A binder for this site on bacterial ribosomal RNA large subunit methyltransferase H has to satisfy two kinds of chemistry at once. The target's helices and loops present nonpolar side chains, which favor burial, among acidic and basic ones, which need water or a polar partner. Every structure and every verdict on binding here comes from computation, not experiment.

The target sequence is MTVISLLIRIIAVGKIKDFYLQHKIKEFADRINHDFRLEVIEIKDSSPQSEGLKILDILRKDQGYVFALSEEGKEYDSVSFAQRLANISGRINFIIGGPDGLSEEVKSASSELLSLSRMTFTHEIARLLLLEQLYRAAMILNNRKYHRK

The starting design, a helical minibinder of 72 residues, is MTKAELYDELYDIALDLANTEPGREAGALLLQAAEDGPRGRDLAREGIDRAREVNPDVADRYERVYRELMAQ

Backbone model:
């Protein structure tokens, strides 16, 4: 039986400080790694320009396809998101900026902009939302039932 | 339920809503309210009110768990 396994890298600015949110994020990350290969790189929160230089350096070494998370980006439903990911060859990157957002340089270097919701929320909640959508995509692509506790 | 279990449930309920197109915005508000904890009381009220317009059962579940958390 062939399992669809995507190479996913999340490059996120800042740490998750809330204990309960950390636990929920870990739960989804572990579930995603059952089917996909997930790498998470945390960038220290500073300025969008300084963060951007670090992000671009990581991308330069192994470019892949790049989604930059931004409120003006494209929204997908779960099925269309899963299908989009399945049609990308190689590594898929998701960039989550810090409180002050992403630099224009990072956005310009990205393959497309992705919006998870039009509502404003912290980068920490953005990370949880992204992980849940990735888990759902893994379940869709591998014809598995989405499990809740 | 313990505090940890109540927060875990708040996140799950909010995620369920956020994954629907009509509930995406209300769900995002409820996720932020869960992260804010007791300081997120006004945001939780707003999110619950919006959630009730699209999924009353989810709104009732979140509100019930939130009330239990605040009573501790």

The binder's first helix lies along the target's Tyr20, Lys24 and Phe28, and its second meets the target's Met119, Thr122 and Ile125. Mutations are always in the binder, and each variant is built on and compared with the incumbent, the best design so far.

Ala4Leu is predicted to make the binder bind better. Ala4, early in the first helix, touches only the target's Tyr20, whereas leucine also reaches the target's His23. The extra buried surface probably accounts for the gain, which comes despite the loss of salt bridges to the target's Lys149 and Glu75. This variant becomes the incumbent.

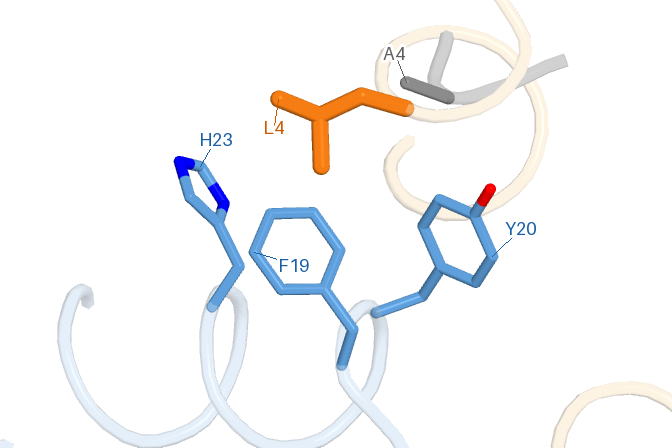
Ala4Leu beside the target's Phe19, Tyr20 and His23, with the old side chain gray, the new one orange and target residues blue. These views use one predicted model apiece and draw its polar contacts as dashes; the text counts only contacts that most of the models share.

With Asp8Ala in place, predicted binding is far weaker than for the incumbent. Asp8, in the first helix, forms a salt bridge with the target's Lys24, although it also lies near the like-charged target residue Glu27. Without the carboxylate, the model finds no reliable placement for the binder, suggesting that the attraction matters more than the repulsion.

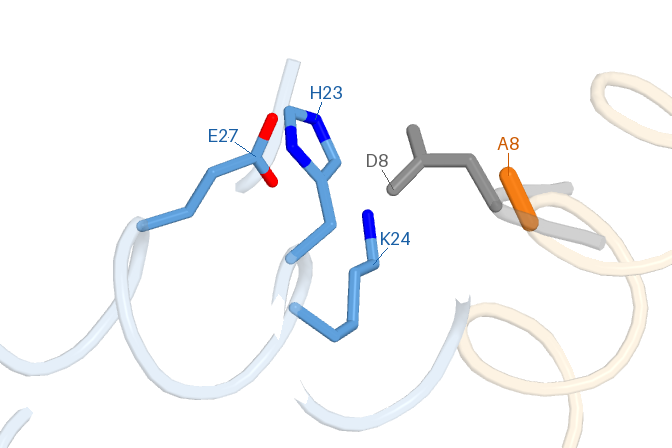
Asp8Ala with the target's His23, Lys24 and Glu27.

When Glu9Asp and Leu15Arg are made together, binding is expected to fall steeply, and no dependable pose emerges. In the first helix, Glu9 only grazes the target's Lys149, while Leu15 rests against the target's Phe28, Leu128 and Glu132. Forcing a charge into that largely nonpolar patch is a plausible cause, but the two mutations are not tested apart.

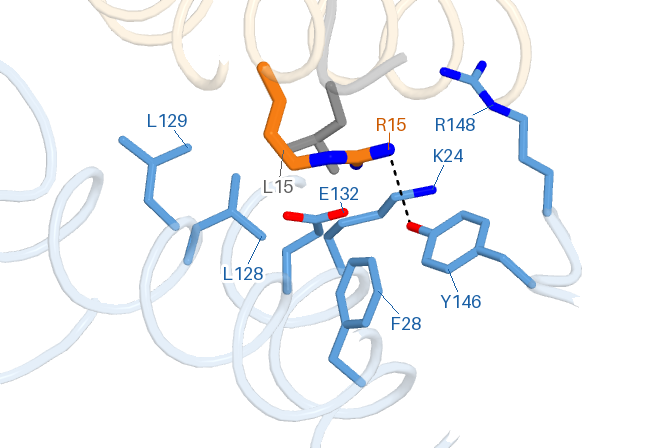
Leu15Arg with the target's Lys24, Phe28, Leu128, Leu129, Glu132, Tyr146 and Arg148.

The Leu4Met variant is classed as affinity-neutral in the prediction. Methionine keeps leucine's contacts with the target's Tyr20 and His23 and adds Phe19, while the binder's Asp8 regains its bridge to the target's Lys149. Either sizeable nonpolar side chain appears to serve, and the incumbent keeps Leu4.

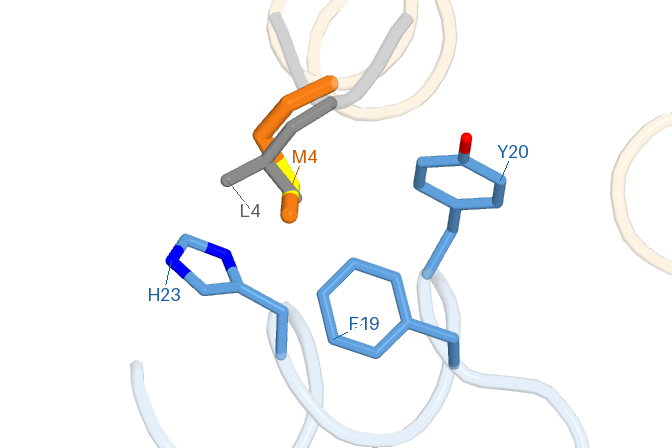
Leu4Met with the target's Phe19, Tyr20 and His23.

For this binder, Asp16Glu is predicted to be neutral. At the end of the first helix, either acid forms a salt bridge with the target's Arg148, whose long, flexible side chain can presumably accommodate the extra methylene. The incumbent is unchanged.

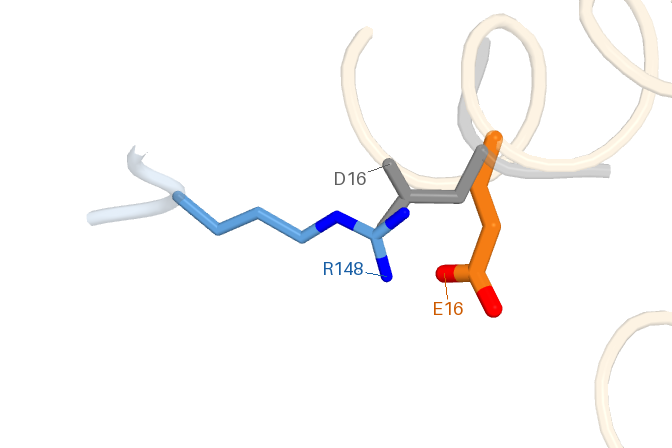
Asp16Glu with the target's Arg148.

Asp8Pro makes the modelled binding much worse. Proline touches the target's Tyr20 but cannot pair with its Lys24, and it lacks the amide hydrogen that a helix needs. The pose shifts: the binder's Tyr11 and Asp12 find new hydrogen bonds, while its Lys3 and Leu4 lose their hold on the target's Tyr20. Helix distortion may compound the loss of charge.

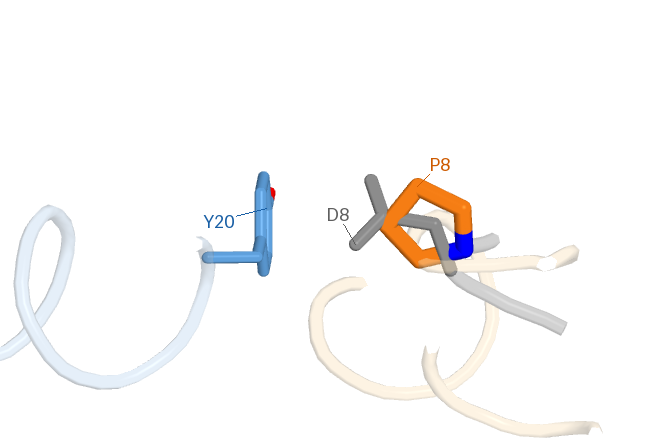
Asp8Pro with the target's Tyr20, the old binder laid onto the new pose.

With Tyr11Leu, Asn19Arg and Glu35Ser in place, predicted binding is far weaker. In the first helix, Leu11 loses the tyrosine's contact with the target's Leu128. In the following loop, Asn19's hydrogen bonds to the target's Glu132 and Gln133 give way to an arginine crowding the like-charged Arg136 of the target. In the second helix, Ser35 loses the glutamate's contacts with the target's Thr122 and Ile125. Any of these could contribute.

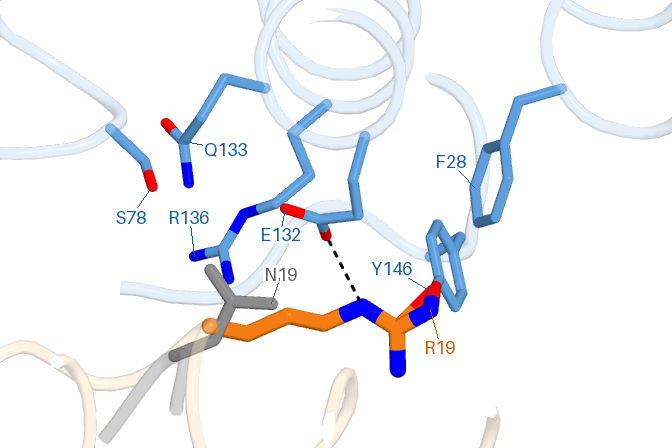
Asn19Arg with the target's Phe28, Ser78, Glu132, Gln133, Arg136 and Tyr146.

Once Leu29Met and Glu35Asp are introduced in the second helix, binding is expected to stay about level. Met29 lies against the target's Met119 as leucine does. The shorter Asp35 still touches the target's Ile125, but loses the hydrogen bond to Thr122 and trades one acidic target neighbor, Glu124, for another, Asp18. That hydrogen bond seems dispensable, and neither mutation is kept.

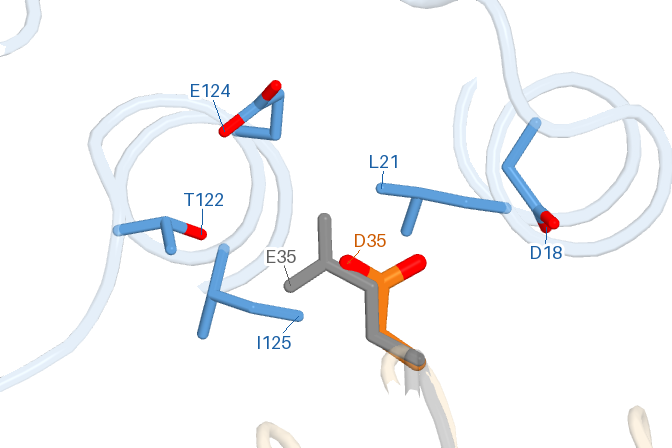
Glu35Asp with the target's Asp18, Leu21, Thr122, Glu124 and Ile125.

Asp8Lys is classed as strongly affinity-reducing in the prediction, and the binder has no trustworthy pose. Lysine might in principle pair with the target's Glu27, but it replaces the salt bridge to the target's Lys24 with a like charge. As with alanine and proline, the missing carboxylate is the simplest explanation.

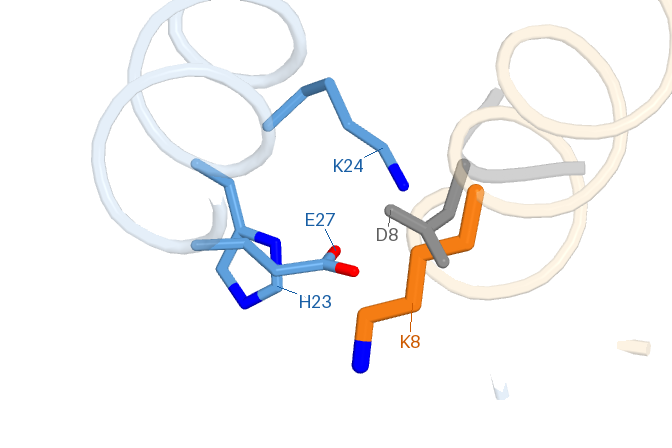
Asp8Lys with the target's His23, Lys24 and Glu27, the variant laid onto the earlier design's pose.

Together, Tyr11Trp, Leu15Met and Glu25Asp are predicted to hinder binding severely. Trp11 keeps the tyrosine's partners and adds the target's Ile125, and Met15 adds the target's Lys24. Asp25, in the second helix, stays on the target's Met119 and gains a hydrogen bond to its Ser117. These contacts do not explain the decline, a reminder that touching more of the target need not mean fitting it better.

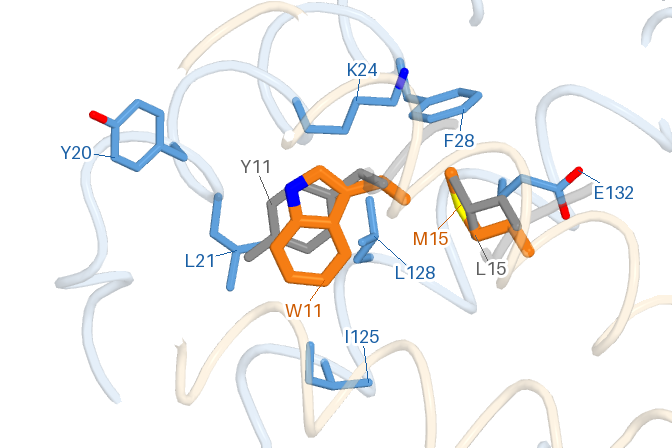
Tyr11Trp and Leu15Met with the target's Tyr20, Leu21, Lys24, Phe28, Ile125, Leu128 and Glu132.

Asp8Arg, Glu9Ile and Leu15Val are predicted to make the binder bind far worse, leaving it without a credible pose. Arginine reverses the charge facing the target's Lys24, and isoleucine replaces a marginal acid. Valine is shorter than the leucine that meets the target's Phe28 and is less suited to a helix. The other results at position 8 suggest that the charge reversal could suffice, so the cost of the remaining mutations is unknown.

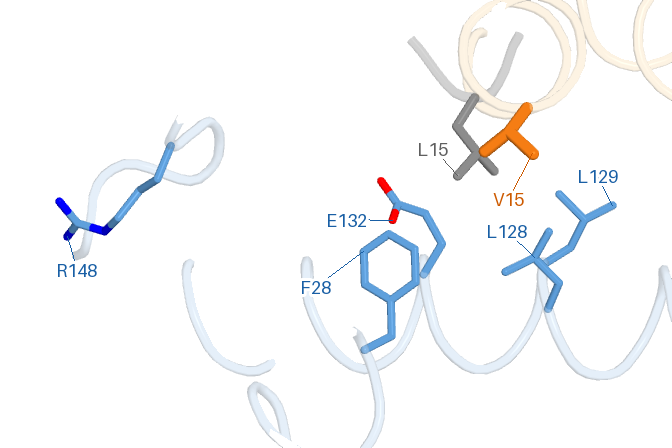
Leu15Val with the target's Phe28, Leu128, Leu129, Glu132 and Arg148.

With Asp16Glu and Glu21Pro in place, predicted binding is stronger. Glu16 preserves the bridge to the target's Arg148. Glu21 has no lasting contact, but Pro21 nestles against the target's loop at Glu75, Tyr76 and Asp77. Nearby binder backbone gains hydrogen bonds to the target's Ser78, Gln133 and Arg136, while the binder's Asn19 gives up its former partners.

Since Asp16Glu alone is neutral, proline is the likely source of the gain. It sits at the start of the second helix, where its ring is easily tolerated, and it removes a negative charge beside an acidic loop. Both mutations enter the incumbent.

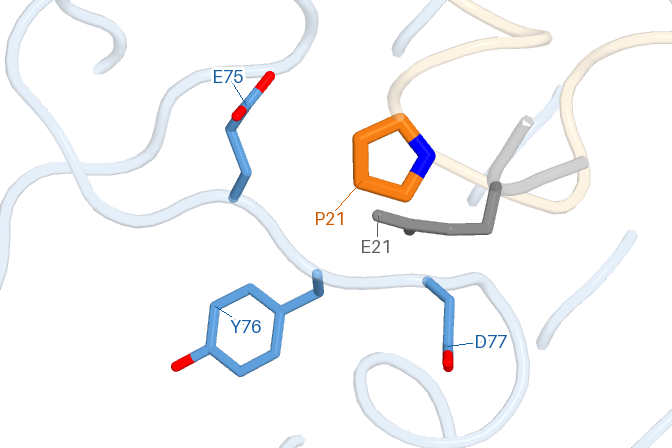
Glu21Pro with the target's Glu75, Tyr76 and Asp77, the old binder laid onto the new pose.

When Lys3Asn, Ile13Leu and Arg24Ala are combined, binding is expected to decrease. In the first helix, Asn3 still touches the target's Tyr20, and Leu13 merely brushes its Arg148. The larger change is in the second helix, where Arg24 donates hydrogen bonds to the target's Gln133 and to the backbone of its Tyr76 and Leu116. Alanine can supply none of these, making it the leading suspect, though it is not tested alone.

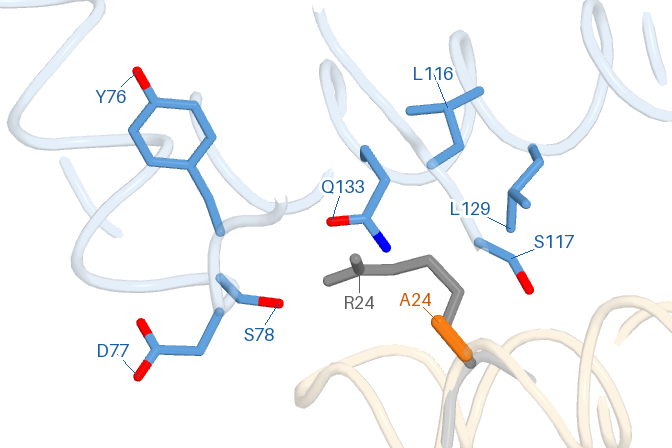
Arg24Ala with the target's Tyr76, Asp77, Ser78, Leu116, Ser117, Leu129 and Gln133.

The variant with Asp8Glu, Leu31Tyr and Glu35Leu is classed as strongly affinity-reducing in the prediction. Glu8 keeps its charge but turns to the target's His23, losing the bridges to Lys24 and Lys149 while remaining near Glu27. In the second helix, Tyr31 retains leucine's contacts with the target's Ile125, Leu128 and Leu129 and hydrogen-bonds to its Glu132. Leu35 keeps the glutamate's packing without its charge. The lost bridges fit the pattern at position 8, although the bulk of Tyr31 may also matter.

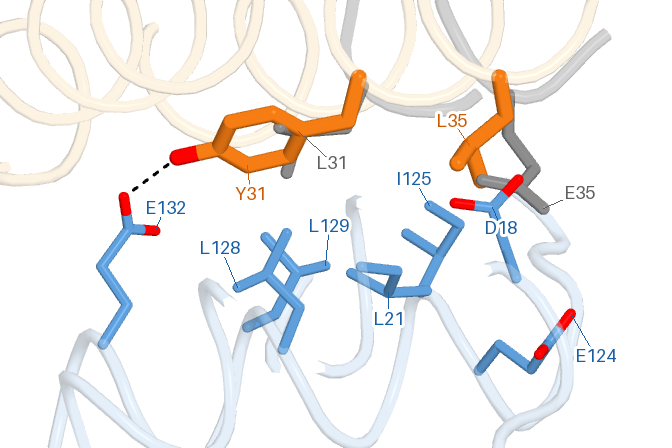
Leu31Tyr and Glu35Leu with the target's Asp18, Leu21, Glu124, Ile125, Leu128, Leu129 and Glu132.

For this binder, Ala28Val with Glu35Tyr is predicted to be neutral. Val28, in the second helix, adds the target's Met119 to alanine's contact with Phe121. Tyr35 removes a charge near the target's Asp18 and hydrogen-bonds to its Glu124. However, the binder's Asn19 returns to its earlier partners, and backbone hydrogen bonds to the target's Ser78 and Arg136 disappear. Gains and losses may cancel, and the incumbent stands.

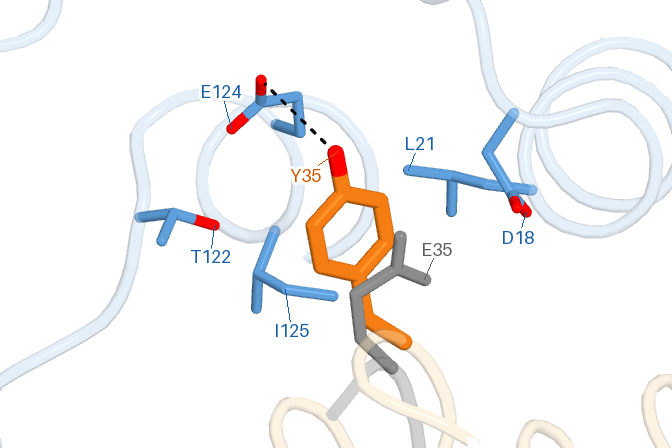
Glu35Tyr with the target's Asp18, Leu21, Thr122, Glu124 and Ile125.

Asn19Asp, Ala28Val and Glu35Tyr together are predicted to make the binder bind better. Val28 rests on the target's Phe121, and Tyr35 covers the target's Asp18, Leu21, Glu124 and Ile125. Like the incumbent's asparagine, Asp19 bonds to the target's Ser78 through its backbone, and the binder's Thr20 now meets the target's Asp77.

Only Asn19Asp separates this variant from the preceding one, so it tips the balance in this setting. Its own contacts do not show why, though it may steady the loop against the target's Ser78. All three mutations are kept.

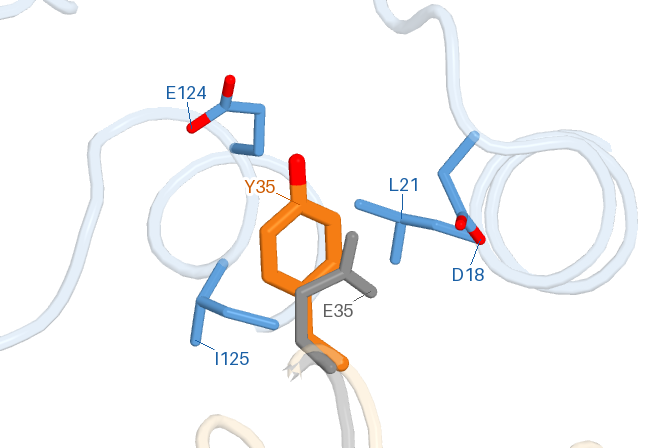
Glu35Tyr with the target's Asp18, Leu21, Glu124 and Ile125.

This variant is the best overall. It carries Ala4Leu, Asp16Glu, Asn19Asp, Glu21Pro, Ala28Val and Glu35Tyr, has a confidently modelled interface, and is predicted to bind far better than the starting design.

Its sequence is MTKLELYDELYDIALELADTPPGREAGVLLLQAAYDGPRGRDLAREGIDRAREVNPDVADRYERVYRELMAQ

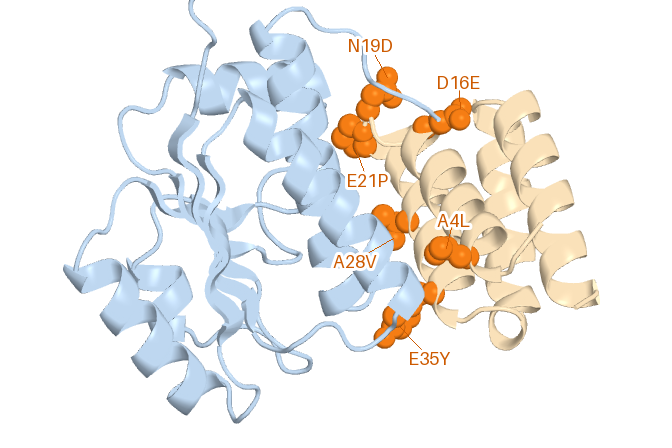
The final complex, with the target pale blue, the binder pale orange and side chains that differ from the start as orange spheres.

On the binder's first helix, the predictions favor leucine or methionine at position 4, against the target's Tyr20 and His23, and above all aspartate at position 8, facing the target's Lys24. Either acid serves at position 16, beside the target's Arg148. Tyr11 and Leu15 cover the target's Leu21, Leu128 and Phe28 and are best retained, although their replacements are tested only in combination.

From the loop onward, the predictions favor Asp19 near the target's Ser78, Pro21 against its acidic loop, and Arg24 as a hydrogen-bond donor. The binder's Leu31 supplies nonpolar packing on the target's Ile125 and Leu129, and its Gln32 bonds to the target's Thr122. Val28 and Tyr35 fit, without evidence that they help by themselves. The predictions argue against replacing Asp8, stripping away the Arg24 side chain, placing positive charge at positions 15 or 19, and adding bulk merely to make more contacts.